# Nanobody side chains against COX assembly mitochondrial protein

The target is COX assembly mitochondrial protein, from Protostomia: MTESANTSKYADTTKGPLGLGDPNDTSLRKVELNVKIPQKMRDKARTEKCVELVKAFEECVRNNKFLFFMNCRAENKLMQECQGKWWNDEEFRKECTKEYLEERAEYRRTGITVIPNKLHR

The starting nanobody, numbered sequentially along its chain, is: QVQLVESGGGMVQPGGSLRLSCAASGFTDNNNYASWVRRAPGKGPEWVSYINDRFWFKIYADSVKGRFTISRDNAKNTLYLQMNSLKPEDTALYYCARDDFDDDNQEMYWGQGTQVTVSS

Every structure and every effect on binding described here is computed, not measured.

## F55->R, D100->N and F101->Y

Our first mutant combines F55->R in the binder's CDR2 with D100->N and F101->Y in CDR3, and computed binding goes down. The comparison is always with the template, the best design so far, which for now is the starting nanobody.

There, F55 lies against target Q80 and Q83, D100 makes a backbone hydrogen bond with target R73, and F101 nestles among target F68, F69, R73 and N76. A tyrosine hydroxyl may be unwelcome beside those rings, but the mutant cannot be placed reliably, so we cannot single out a swap.

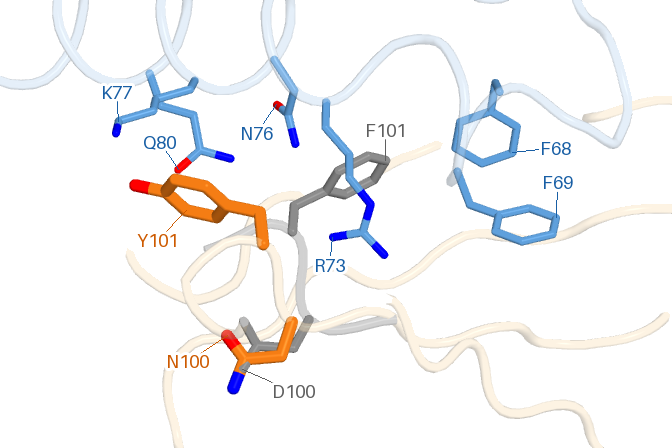
F101->Y and D100->N, with old side chains gray, new ones orange, and target residues including F68, F69, R73 and N76 blue. The close-ups each come from a single predicted structure, whose polar contacts are dashed; the text goes by what most predictions agree on, which may be fewer bonds.

## F57->I

With F57->I in CDR2, the modelled interface holds about level. The binder's phenylalanine reaches target R46, V54, E58, M79 and the target's own F57, whereas isoleucine keeps only M79. Losing that much contact costs surprisingly little, which suggests that a smaller hydrophobic side chain can suffice here. The template stays as it is.

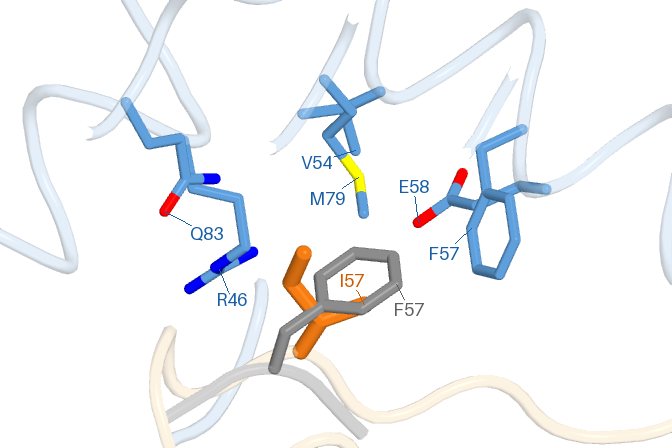
F57->I beside target R46, V54, F57, E58 and M79.

## W56->D, K58->R and D103->S

Next come W56->D and K58->R in CDR2, with D103->S in CDR3, and the modelled interface improves. W56 rests against target Q39 and R42; the aspartate instead hydrogen bonds to Q39, although it sits near the like charge of target D43. Binder position 58 has no lasting contact either way, and position 103 trades a backbone hydrogen bond with target R73 for a glancing touch.

A small polar residue plausibly suits this polar stretch of target helix better than tryptophan, but the credit belongs to the group. All three swaps enter the template.

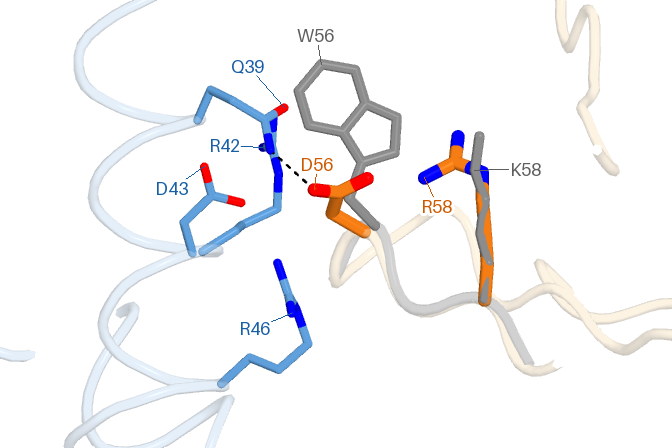
W56->D and K58->R, with target Q39, R42, D43 and R46.

## F101->M

On its own, F101->M in CDR3 is expected to hurt. The template's F101 fits against target F68, F69, R73 and N76 and makes a backbone hydrogen bond with R73. Methionine is also hydrophobic, but flexible and without a flat face, so perhaps this version of the loop depends on the ring. We have no trustworthy arrangement of the mutant to check that against, and F101 stays.

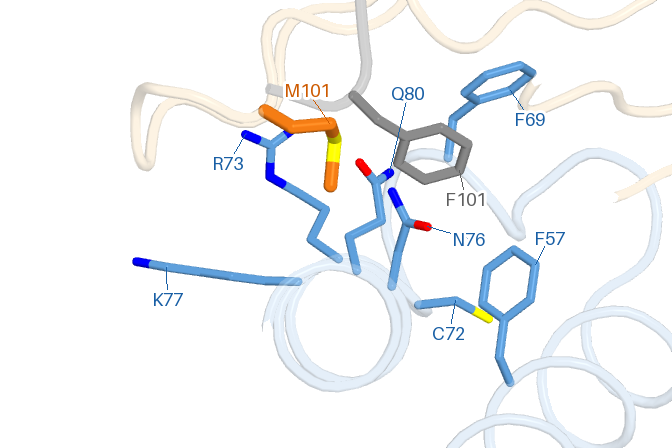
F101->M among target F57, F69, C72, R73 and N76.

## S35->K, R54->E and D99->M

S35->K, R54->E and D99->M put one swap in each CDR, and computed binding goes down sharply. In the template, S35 grazes target F68, R54 grazes target R42, and D99 forms a salt bridge with target R73.

Methionine cannot keep that bridge, and lysine brings a long, charged side chain toward a hydrophobic ring. Either could contribute, though the mutant's placement is too uncertain to tell. We keep none of these.

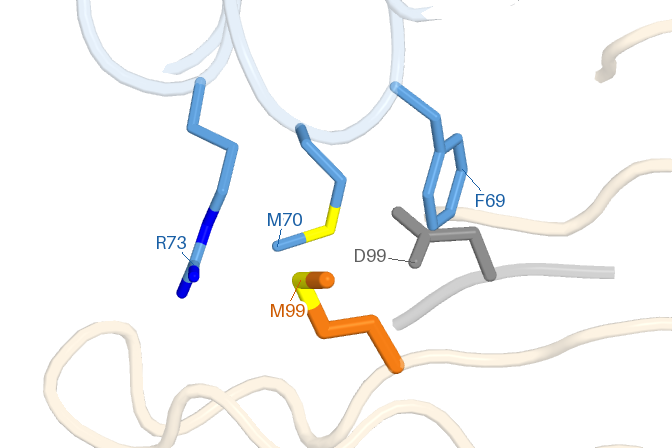
D99->M with target F69, M70 and R73.

## F55->N, F101->N and D102->Y

With F55->N in CDR2 and F101->N and D102->Y in CDR3, the modelled interface deteriorates badly. The binder gives up the ring beside target Q80 and Q83 and the ring beside target F68 and F69, while gaining one at a position with no stable contact.

No dependable complex emerges. A reasonable guess is that asparagine at 101 is too small and polar to cover the target's phenylalanines. The template is unchanged.

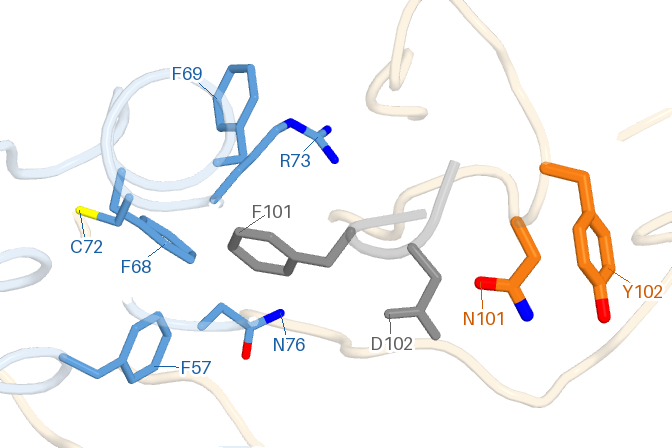
F101->N and D102->Y, laid onto the template's pose, near target F68, F69, R73 and N76.

## F55->Y, D99->K and F101->S

Together, F55->Y, D99->K and F101->S are expected to hurt a great deal. Tyrosine preserves a ring at the CDR2 position facing target Q80 and Q83. In CDR3, however, lysine replaces the partner of target R73 with a like charge, and serine removes most of the side chain that meets target F68 and F69. Repulsion and lost packing are only inferences, since the new contacts are unresolved. We leave this mutant behind.

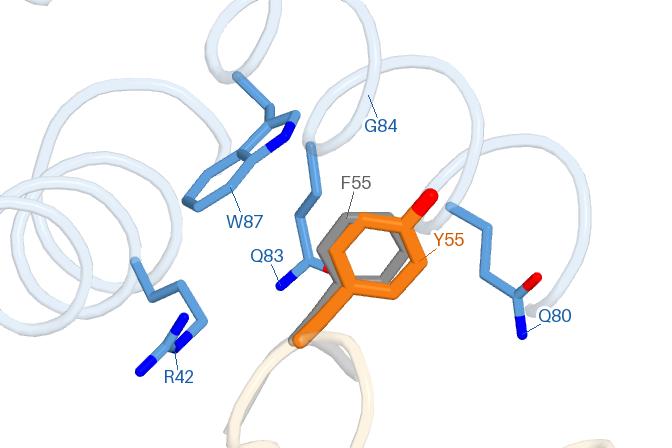
F55->Y with target R42, Q80, Q83, G84 and W87.

## Y33->F, F57->Y and D99->N

Now take Y33->F, F57->Y and D99->N, one in each CDR: computed binding goes down. Binder Y33, lying against target Q80, loses its hydroxyl. Binder F57 gains one near target V54 and M79, and D99 loses the charge that pairs with target R73.

Each swap roughly preserves shape while changing polarity, yet together they leave the binder without a convincing position on the target. The template stands.

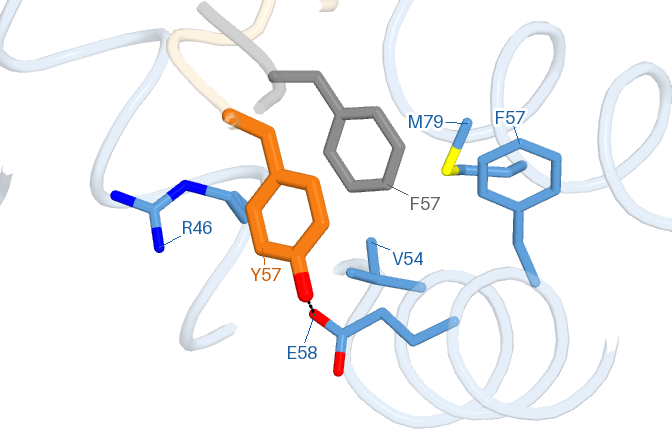
F57->Y beside target R46, V54, F57, E58 and M79.

## D104->E

D104->E in CDR3 is expected to make little difference. Neither acid holds a steady contact with the target, so a slightly longer side chain of the same charge has no obvious way to matter. We keep D104.

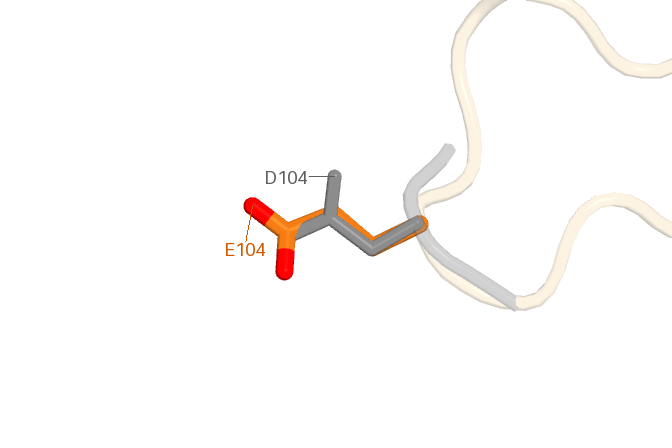
D104->E, with no target residue near enough to draw.

## N31->D, D99->V and F101->I

When N31->D in CDR1 joins D99->V and F101->I in CDR3, the modelled interface deteriorates. N31 has no regular partner on the target. Valine removes the salt bridge to target R73, and branched isoleucine may fit poorly where the ring meets target F68 and F69. Without a reliable structure we cannot separate these effects, and nothing carries forward.

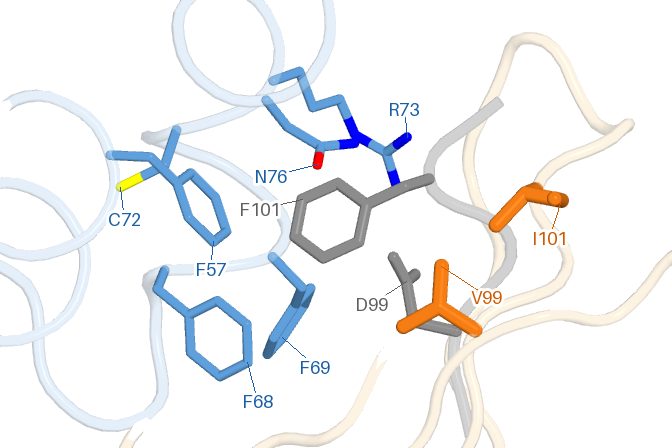
F101->I and D99->V, laid onto the template's pose, with target F57, F68, F69 and R73.

## N52->Y, D56->Q and Q106->Y

N52->Y and D56->Q in CDR2, plus Q106->Y in CDR3, are expected to hurt. In the template, N52 only brushes target Q80, Q106 brushes target R73, and D56 hydrogen bonds to target Q39.

Glutamine removes the like charge near target D43, but any benefit is outweighed. The tyrosines may be too bulky, although the model cannot settle where this mutant sits. We stay with the template.

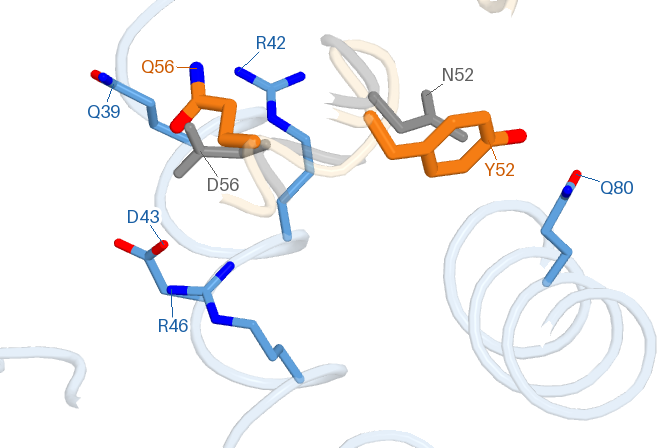
D56->Q and N52->Y, with target Q39, R42, D43, R46 and Q80.

## F55->S, F57->R and D100->W

For F55->S and F57->R in CDR2 with D100->W in CDR3, computed binding goes down steeply. CDR2 loses rings that cover target Q80, Q83, V54 and M79. Arginine would bring charge to a partly hydrophobic site that already includes target R46, and tryptophan adds bulk where D100 makes its backbone hydrogen bond with target R73. These are plausible liabilities, but the mutant's geometry is uncertain. It is dropped.

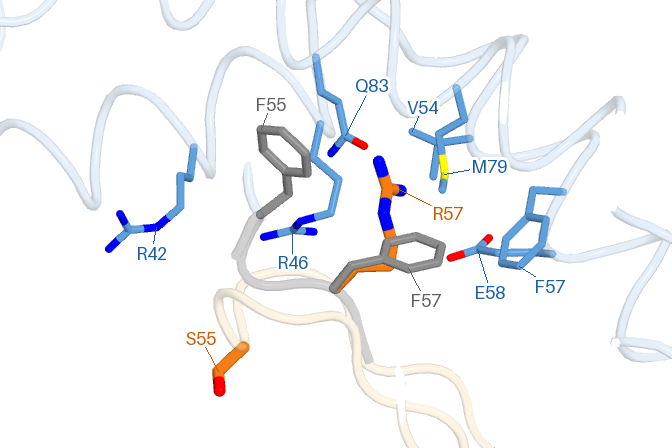
F57->R and F55->S, laid onto the template's pose, with target R46, V54, F57, M79 and Q83.

## F57->I, F101->M and Q106->P

Combine F57->I in CDR2 with F101->M and Q106->P in CDR3, and the modelled interface improves. I57 keeps target V54 and M79 from the ring's wider footprint. M101 lies against target F68, F69 and N76, adds target F57 and C72, and retains the backbone hydrogen bond with R73. P106 rests on target R73, which glutamine only skims.

Elsewhere, binder D56 exchanges its hydrogen bond to target Q39 for a salt bridge with R46. Binder F55 gains target M79 and a backbone hydrogen bond with R46, while binder D99 loses its bridge to target R73.

Remember that alone, F57->I is neutral in the starting design and F101->M is expected to hurt. Proline may shape the loop so that methionine fits, though no mutant isolates it. All three swaps join the template.

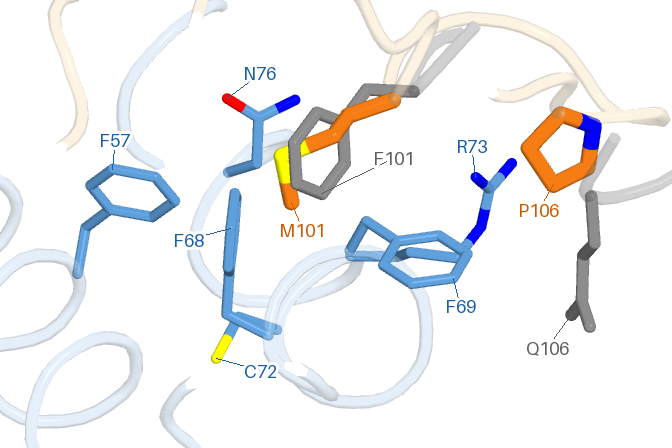
F101->M and Q106->P, with target F57, F68, F69, C72, R73 and N76.

## F55->G

F55->G in CDR2 leaves computed binding about where it is. Phenylalanine touches target M79, Q80 and Q83 and makes a backbone hydrogen bond with target R46; glycine maintains none of this. Binder W47 also loses target F68, binder M101 loses target C72, and binder R54 approaches the like charge of target R42. The contacts do not explain why this costs so little. The template keeps F55.

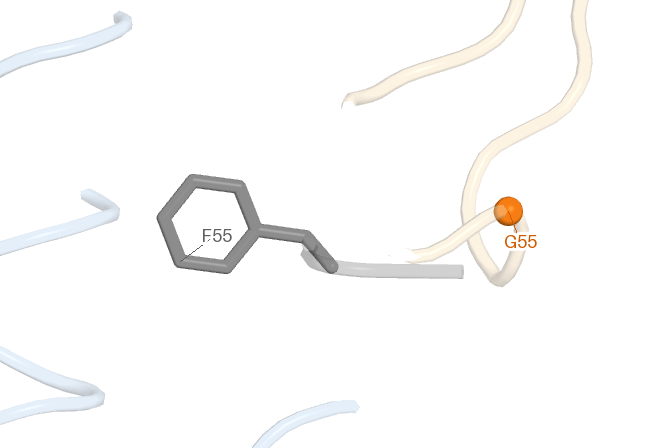
F55->G, with the old binder laid onto the new pose and no target residue close enough to draw.

## F55->H

At the same position, F55->H is expected to hurt. Histidine offers a smaller, more polar ring to target M79, Q80 and Q83, and the resulting complex is poorly defined. Since glycine is tolerated, losing phenylalanine cannot be the whole explanation. Perhaps a partly buried polar ring costs more than an empty space. Again the template is unchanged.

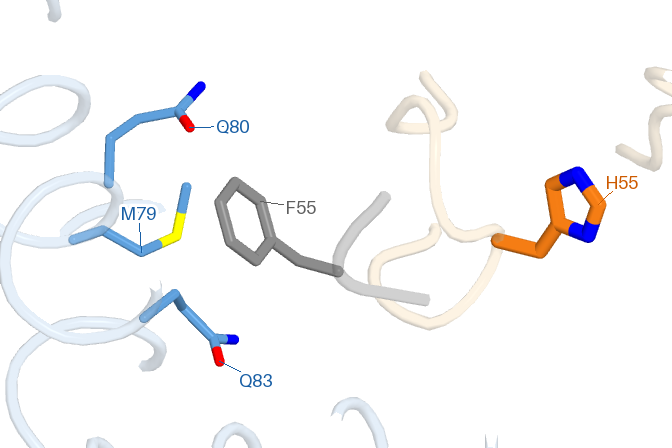
F55->H, laid onto the template's pose, beside target M79, Q80 and Q83.

## D99->V and E107->S

With D99->V and E107->S, both in CDR3, computed binding goes up. In this template D99 lies against target F69 without its former salt bridge, and valine instead meets target F68. S107 lightly touches target F69, whereas glutamate has no steady contact.

Binder Y33 and N52 now engage target Q80, and binder D56 regains its hydrogen bond to target Q39, while binder F55 lets go of target R46 and M79. Removing acids near an aromatic patch makes chemical sense, but we cannot apportion the gain, and D99->V also appears in an earlier losing combination. Both swaps enter the template.

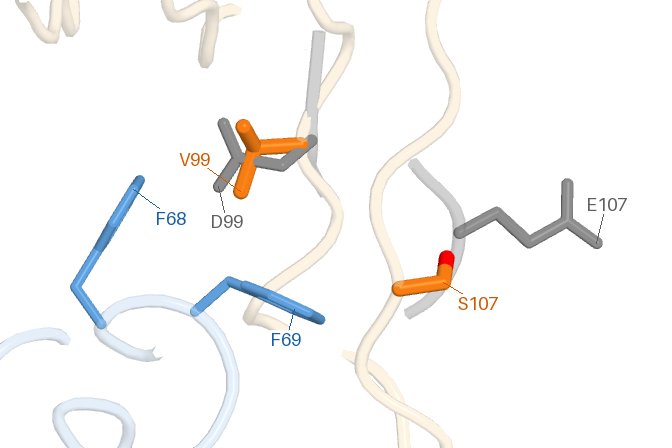
D99->V and E107->S beside target F68 and F69.

## F55->G alongside V99 and S107

We meet F55->G again, and on this template the modelled interface improves. Phenylalanine here leans on target Q80, Q83 and G84, and glycine has no lasting contact. Binder S35 settles against target F68, and binder R54 against target R42 despite their like charges. The contacts just gained by binder Y33, N52 and D56 drop away.

F55 has already lost its hold on target R46 and M79, so there may be less to sacrifice, and glycine may let CDR2 relax. The contacts alone do not establish that. G55 goes into the template.

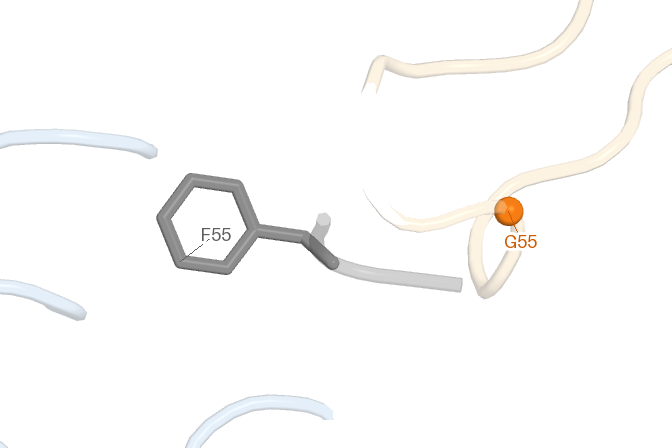
F55->G, with the preceding binder laid onto the new pose and no target residue within drawing distance.

## S103->K and P106->A

S103->K and P106->A in CDR3 are expected neither to help nor to hurt appreciably. Lysine keeps serine's backbone hydrogen bond with target R73, and alanine touches target F69, M70 and R73 just as proline does. Binder M101 loses its backbone hydrogen bond with target R73. Apparently the loop at this stage does not strictly need proline. Neither swap is adopted.

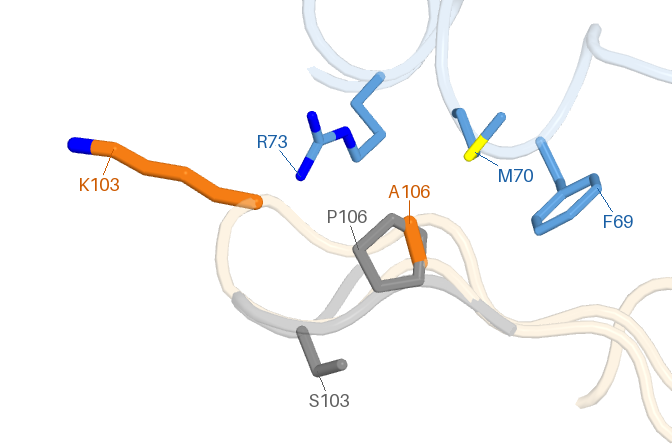
P106->A and S103->K, with target F69, M70 and R73.

## The swaps taken together

The best design carries F55->G, W56->D, F57->I, K58->R, D99->V, F101->M, D103->S, Q106->P and E107->S. Its computed binding is far better than the starting nanobody's, and its interface is predicted with confidence.

Its sequence is: QVQLVESGGGMVQPGGSLRLSCAASGFTDNNNYASWVRRAPGKGPEWVSYINDRGDIRIYADSVKGRFTISRDNAKNTLYLQMNSLKPEDTALYYCARVDMDSDNPSMYWGQGTQVTVSS

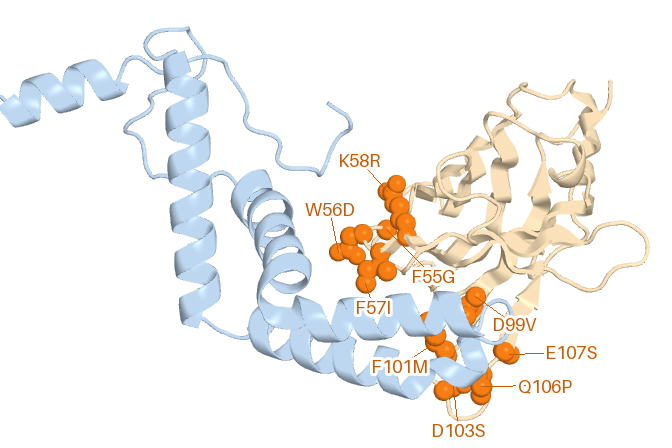
The final complex, with the target pale blue, the binder pale orange, and side chains that differ from the start as orange spheres.

So what does this target want? The predictions favor hydrophobic cover for its F66, F68 and F69. Binder framework residues V37, P45, W47 and W110 surround F66, while binder Y50, I59 and M108 extend the cover across target F57, V61, F68 and F69. No mutant tests these positions.

In CDR3, the favored combination is hydrophobic V99 and M101, a compact residue at 106 and uncharged S107. Target R73 is held by backbone hydrogen bonds and packing, with no need for the original salt bridge. Binder Y33 and D102 supply hydrogen bonds to target N76, and Y33 also to Q80. In CDR2, the predictions favor glycine at 55, aspartate at 56 to pair with target R46, and a hydrophobic residue at 57 against target M79.

They argue against histidine at binder position 55 and, more tentatively, against charged or small polar replacements at 35, 57 and 101: every steep loss includes one, though always with other swaps. Above all, they favor these residues in combination, because both M101 and G55 fare differently as the binder around them changes.